Biochemist: The target is an SCP2 domain-containing protein from Cytobacillus, and the binder is an antibody Fv.

Target: MKEVTAAFIHEVKTKGHLAVFLKGVTFTLCIRTKDKILCIRFQNGDVKICTPEPTDTYDVLITGTEERICSILMGNEKLRSAIRAKNILVDSTFRRLLFLESLFLLSKQRVS

Starting design: VH: QITLKESGPTLVKPTQTLTLTCTFSGFPLNRVGMSISWIRQPPGKALEWLASINKYDEKDYNPSLKSRLTVTKDTSKNQVVLTMTNMDPVDTATYYCARLREYRFDYWGQGTLVTVSS VL: DIQMTQSPSSLSTSVGDRVTITCRASQDIGFLLAWYQQKPGKAPKLLIYDTDRLQSGVASRFSGSGSGTDFTFTISSLQPEDVATYFCQQGVITSTTFGQGTKLEIK

The two are predicted to dock like this:
């Protein structure tokens, strides 16, 4: 999960049109599996893995299996489709949900 | 020091409306994945979830009771209010408020027994 | 709607015995299952969440296991203070439901 997240962050930071959309965006996404928690901080164009603290405020929480979460981060499965299929759970405002769905899909690394 | 406490009438006549207040302290209702819920338990029977409200004022209701339930909050007073219409003797139960956090109820009020009888 | 079915409905055993209670969900709930203890006249107390994670301050003799639809709660060595009713709860936000409970008594 950590490697897939790092790859996603790399894609987001290197694709110029995505960097423009991240300007002025500030929120914390936390991703929880049964055994792991990993947080991503979006801060005015910067995107980084952060250490979860018990007192930290989350803006979005995604819960699911590592396999399904990695599929979403890689852009292989749409976030709303995964929610509808009950493959993951998301606690978020609707606006943040749509933003993340677009970001995960647009950051997909082409393999060929 | 996380606490929740239910307050309201302990005796209600059939057809009347029940209003219960949950007052909570030791935490703000300001996190994603957190809500205040109402849960009831008839004497000797299972727990039944009634309603929830989160920081965004998003509300969820038990589908079998939805037409009778309203949940609201007042964040300035750390209060959540449940209203249940058309009370019947079968609604006699202990009513709890509880904090939901990441799909589990980690803190509960002491509960209040509400009896519905003539 | 997800139905949660517990067994047994009641259980009487001796101090020091191993206690096992099962919970079955009517559909796959993944790992989002919690266990609660309720003593007479008291509110429920969270013991275990996410199938097998102990809540802070809960004794290590309590444990959970399972996945999908079949879950198990275990007390490794029953203590006198464990006399209570035990409930399972599925954690899907849109329709939180509880098992009907298992009453545990000591002989």

Where is the site?

Structural biologist: It spans strands carrying target Arg32, Leu61, Thr63, Leu89 and Asp91, plus nearby loops. Numbering runs sequentially along each chain rather than following an antibody scheme. However plausible, these structures and binding effects are computed, not measured.

Biochemist: VH Y103M replaces a CDR-H3 tyrosine that rests against target Leu89 and hydrogen-bonds to target Asp91. How should it rank against the start?

Structural biologist: Far below it in predicted binding. No reliable pose emerges, plausibly because methionine supplies neither the ring nor the hydroxyl.

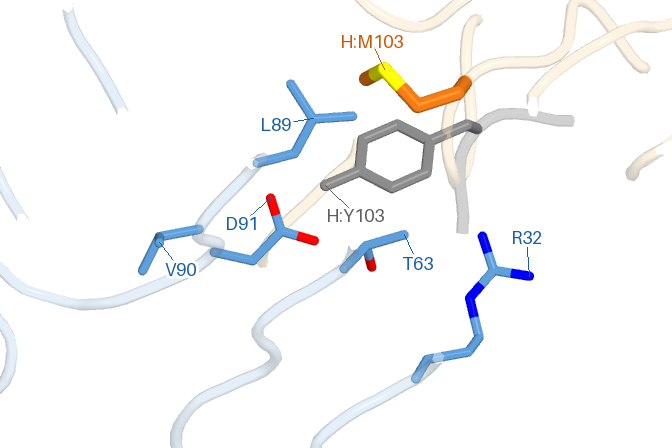
VH Y103M is shown with the old side chain gray, the new one orange, and target residues including Leu89 and Asp91 blue. Each close-up shows one of several predicted models, with close polar atoms joined by dashes; a bond that most other predictions lack is treated as absent in the text.

Biochemist: Take VH G33E with VL F31R/I93P. VH Gly33 grazes target Asp91, VL Phe31 lies against target Thr33, Lys34 and Thr63, and VL Ile93 has no lasting contact. How does this compare?

Structural biologist: It is predicted to bind far worse, with no convincing placement. The new charges or the CDR-L3 proline could be responsible; this trial cannot separate them.

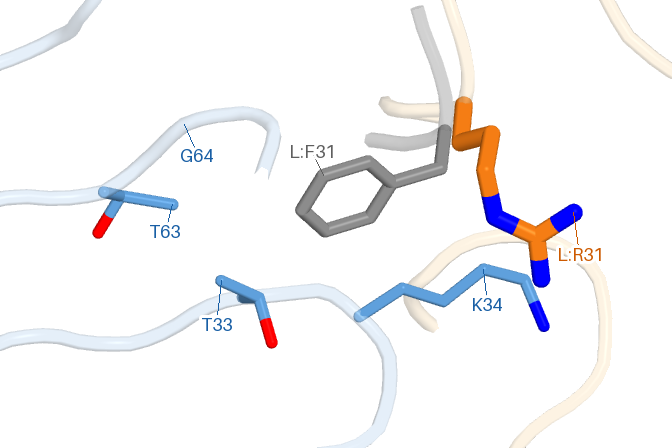
VL F31R is overlaid on the earlier pose beside target Thr33, Lys34 and Thr63.

Biochemist: VL F31Y alone adds a hydroxyl to that same CDR-L1 ring. Is it worth keeping?

Structural biologist: No, predicted binding declines, and the pose becomes uncertain. Perhaps the hydroxyl sheds water without finding a partner.

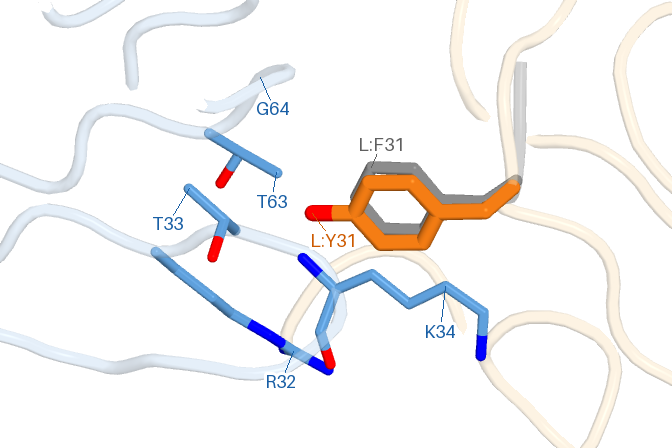
VL F31Y appears with target Thr33, Lys34 and Thr63.

Biochemist: Does VH G33A, at the CDR-H1 glycine grazing target Asp91, improve or worsen binding?

Structural biologist: It improves predicted binding and is carried forward. Alanine now sits against target Asp91. Its methyl probably fills a small gap and may steady the loop.

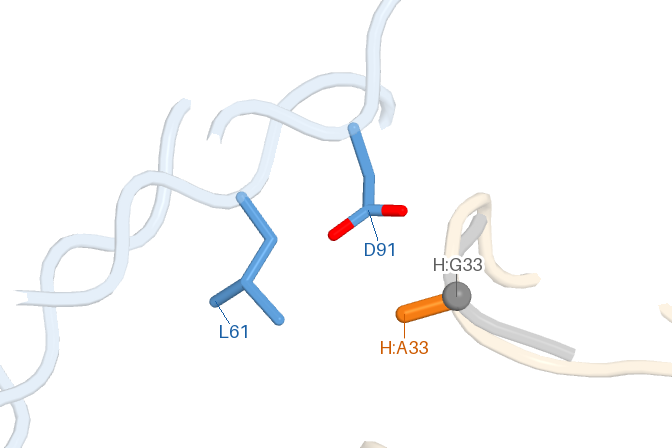
VH G33A appears with target Leu61 and Asp91.

Biochemist: Next door, VH Val32 nestles among target Tyr58, Asp59, Val60 and Asp91. Where does V32N rank?

Structural biologist: Far below the best design so far, by prediction, and without a dependable pose. A polar amide likely substitutes poorly for valine's compact, nonpolar packing.

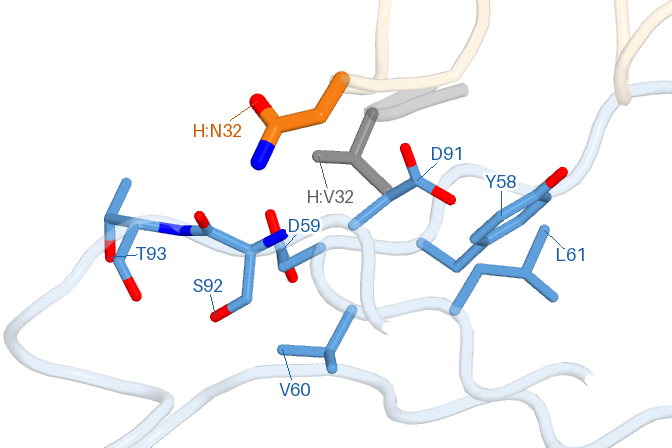
VH V32N is overlaid on the earlier pose beside target Tyr58, Asp59, Val60 and Asp91.

Biochemist: In CDR-H2, VH Tyr56 leans on target Thr93. How does the binder compare following Y56Q?

Structural biologist: It is expected to bind much worse, and its placement is unclear. Glutamine may give up the ring's packing while offering nothing in exchange.

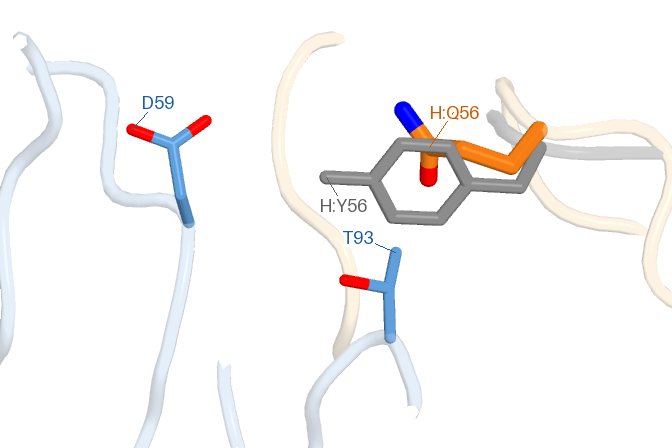
VH Y56Q is overlaid on the earlier pose beside target Asp59 and Thr93.

Biochemist: VH Glu102 in CDR-H3 makes a salt bridge and backbone hydrogen bond with target Arg32, hydrogen-bonds to target Tyr58 and touches target Leu61. Would E102Y be worth adopting?

Structural biologist: No, modelled binding weakens. The pose changes, with tyrosine against target Leu61, Leu89, Val90 and Asp91 and hydrogen-bonded to target Thr63. That apparently fails to repay the lost charge pair.

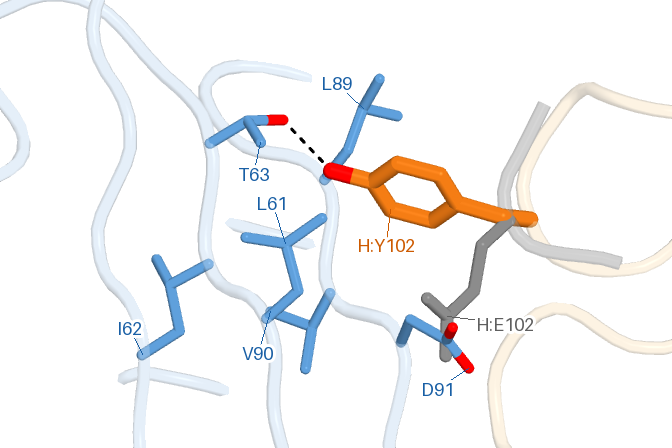
VH E102Y appears near target Leu61, Thr63 and Leu89, with the old binder overlaid on the new pose.

Biochemist: VL Leu32 in CDR-L1 contacts target Thr63 and Leu89. Does L32D help or hurt?

Structural biologist: It hurts predicted binding badly, leaving no trustworthy pose. Burying a carboxylate against the target's leucine is probably costly.

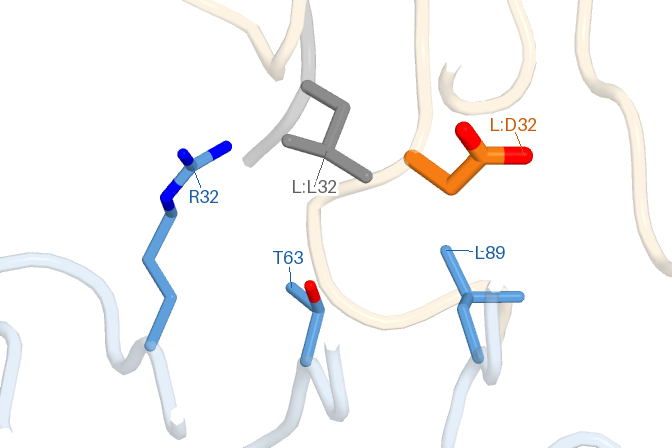
VL L32D appears with target Arg32, Thr63 and Leu89.

Biochemist: Consider VH N30D/A33S with VL T51K. VH Asn30 touches target Thr57, VH Ala33 touches target Asp91, and VL Thr51 has no stable contact. How does it rank?

Structural biologist: Below the best design so far in the predictions. In an altered pose, VH Ser33 hydrogen-bonds to the target's Val90 backbone, VH Asp30 brushes target Ser92 through Phe94, and VL Lys51 skims target Arg32 and Lys34. Repulsion there could contribute, but no mutation is isolated.

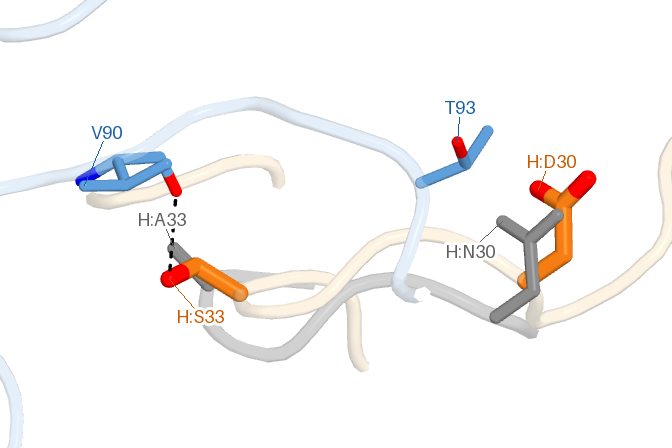
VH N30D/A33S appears near target Val90 and Thr93, with the old binder overlaid on the new pose.

Biochemist: VH V32M/E102H with VL L32D changes the valine by target Tyr58, the glutamate paired with target Arg32 and the leucine on target Leu89. How does that compare?

Structural biologist: Computed binding is far worse, with no settled pose. VL L32D does comparable damage alone, so we learn little about the other two.

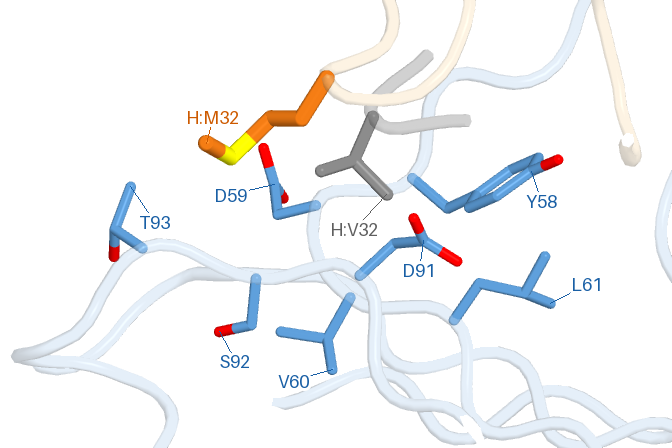
VH V32M is overlaid on the earlier pose beside target Tyr58, Asp59 and Asp91.

Biochemist: VH Arg31 in CDR-H1 hydrogen-bonds to the target backbone at Pro54 and Asp56 and lies against target Tyr58. Is R31K worth keeping?

Structural biologist: Not especially; predicted binding barely changes, so arginine stays. Lysine preserves those contacts, suggesting either long, basic side chain serves. VH Val32 and Lys55 gain hydrogen bonds to the target's Tyr58 backbone, and VH Ala33 reaches target Leu61, without evident benefit.

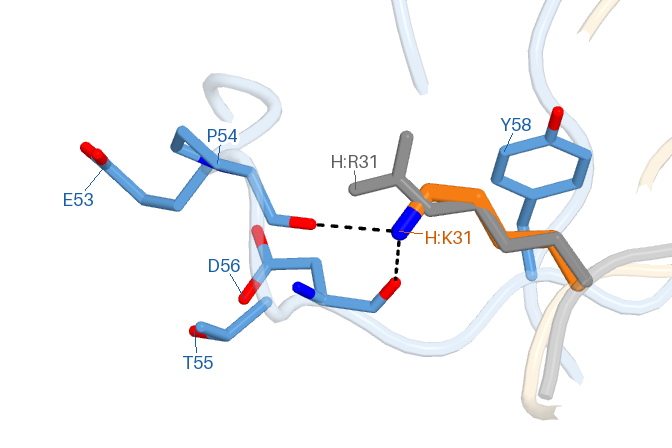
VH R31K appears with target Pro54, Asp56 and Tyr58.

Biochemist: VH A33S/Y56E/E102R alters residues touching target Asp91, Thr93 and Arg32, respectively. Does it improve or worsen binding?

Structural biologist: It greatly worsens predicted binding, and no clear pose forms. Arginine facing target Arg32 would turn attraction into repulsion, a plausible cause, though the mutations come together.

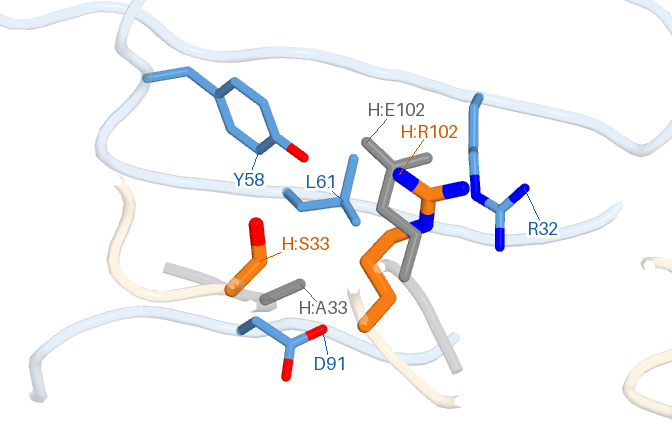
VH A33S/E102R is overlaid on the earlier pose beside target Arg32, Tyr58, Leu61 and Asp91.

Biochemist: How should VH Y103F with VL D52P/R53A rank? The tyrosine contacts target Leu89 and Asp91. In CDR-L2, VL Asp52 pairs with target Lys34, while VL Arg53 hydrogen-bonds to that lysine's backbone and pairs with target Asp35.

Structural biologist: Far below the best design so far, as modelled, with no credible pose. Losing the hydroxyl, losing the salt bridges or constraining the loop with proline could each matter.

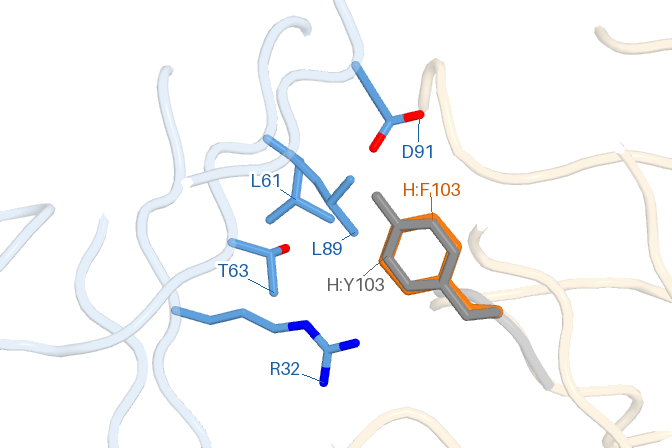
VH Y103F is overlaid on the earlier pose beside target Leu89 and Asp91.

Biochemist: VL Gly30 in CDR-L1 makes no consistent contact. Following G30M, how does the binder compare?

Structural biologist: It is predicted to bind better, so this mutation joins VH G33A. Methionine reaches target Gly64, Thr65 and Leu89, probably extending the packed surface beside VL Phe31 and Leu32.

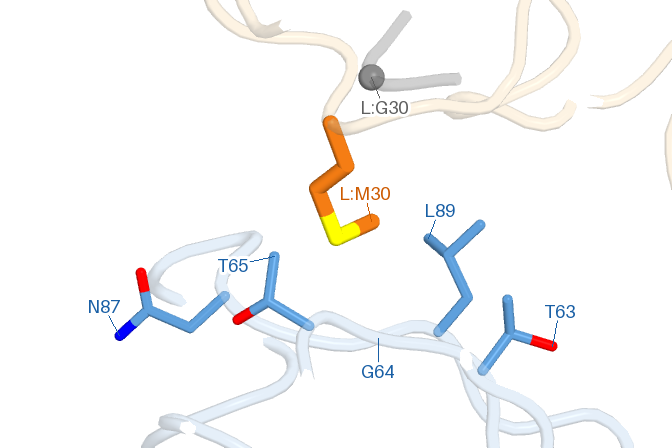
VL G30M appears with target Gly64, Thr65 and Leu89.

Biochemist: Would VH R101Q with VL R53K/I93G be worth adopting? Here VH Arg101 has no persistent contact, VL Arg53 hydrogen-bonds to the target's Lys34 backbone, and VL Ile93 touches target Lys86.

Structural biologist: Yes, predicted binding improves, and all three carry forward. VL Lys53 pairs with target Asp35 but sits near the like-charged target Lys34. VH Gln101 and VL Gly93 make no regular contact, and VH Glu102 loses its backbone hydrogen bond with target Arg32. These contacts don't readily explain the gain.

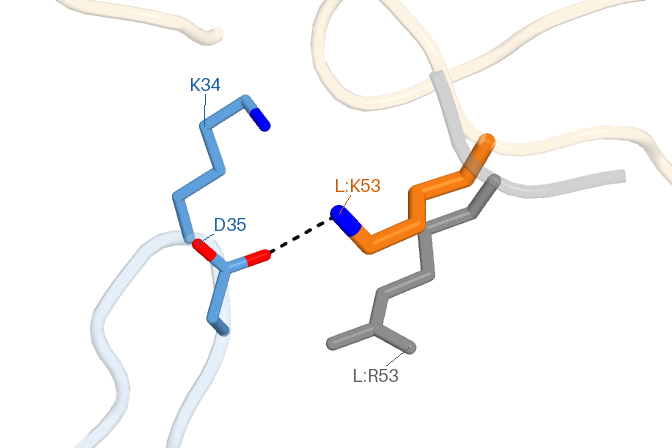
VL R53K appears with target Lys34 and Asp35.

Biochemist: VH A33S/Y56E with VL F31W changes the alanine on target Asp91, the tyrosine on target Thr93 and the phenylalanine against target Thr33, Lys34, Thr63 and Gly64. Better or worse?

Structural biologist: Neither; the prediction looks neutral, and none is kept. Serine touches target Leu61 and Asp91, and tryptophan covers target Arg32 through Lys34 and Thr63. Glutamate still touches target Thr93 and pairs with target Arg96 in a helix, though near the negative target Asp59. VH Asn30 gains hydrogen bonds, while VH Val32 and VL Met30 lose some packing. Gains and losses may cancel.

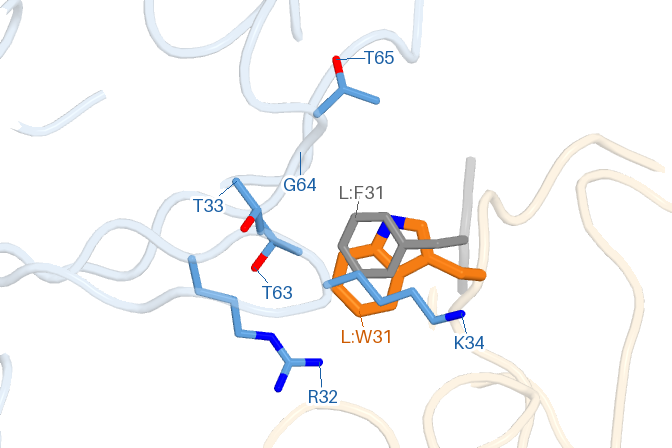
VL F31W appears with target Arg32, Thr33, Lys34 and Thr63.

Biochemist: VL L32Y replaces the leucine against target Thr63 and Leu89. Where does it rank?

Structural biologist: Far below the best design so far in predicted binding. Tyrosine keeps those contacts and hydrogen-bonds to the target's Gly64 backbone. However, VH Glu102 loses its bond to target Tyr58, VH Tyr103 leaves target Thr63, and VL Met30 leaves target Gly64. The larger ring probably crowds the interface.

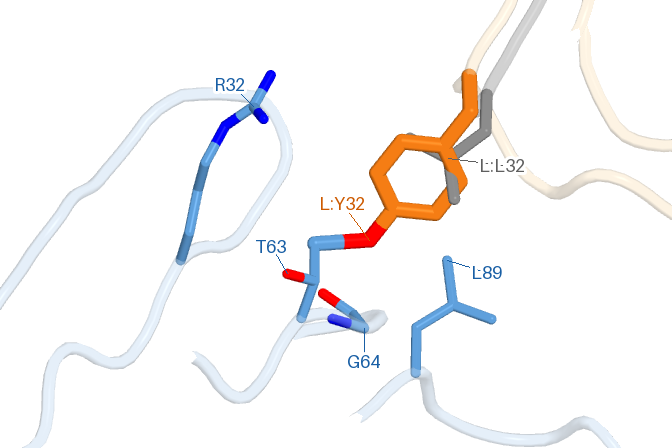
VL L32Y appears with target Thr63, Gly64 and Leu89.

Biochemist: Which design is best overall?

Structural biologist: The one carrying VH G33A/R101Q and VL G30M/R53K/I93G. It is predicted to bind far better than the start, with a confidently modelled interface.

Its sequence: VH: QITLKESGPTLVKPTQTLTLTCTFSGFPLNRVAMSISWIRQPPGKALEWLASINKYDEKDYNPSLKSRLTVTKDTSKNQVVLTMTNMDPVDTATYYCARLQEYRFDYWGQGTLVTVSS VL: DIQMTQSPSSLSTSVGDRVTITCRASQDIMFLLAWYQQKPGKAPKLLIYDTDKLQSGVASRFSGSGSGTDFTFTISSLQPEDVATYFCQQGVGTSTTFGQGTKLEIK

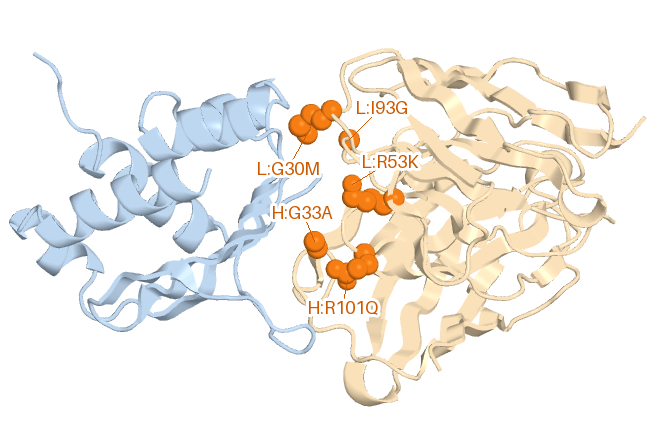
The whole final complex shows the target pale blue, the binder pale orange and side chains differing from the start as orange spheres.

Biochemist: So what does this target want from a binder?

Structural biologist: The predictions favor close packing over its strands: leucine at VL 32 and methionine at VL 30 against target Leu89, tyrosine at VH 103 spanning target Leu89 and Asp91, and compact valine and alanine at VH 32 and 33. They favor glutamate at VH 102 opposite target Arg32, phenylalanine at VL 31 and tyrosine at VH 56, although tryptophan and glutamate, respectively, are tolerated at those last two in one combination. VH 31 accepts arginine or lysine. The best design also pairs VL Asp50, Asp52 and Lys53 with target Arg32, Lys34 and Asp35, though no trial isolates those pairs.

The predictions argue against a negative charge or bulky ring at VL 32, an added hydroxyl at VL 31, amides at VH 32 or 56, and giving up VH Glu102 or Tyr103.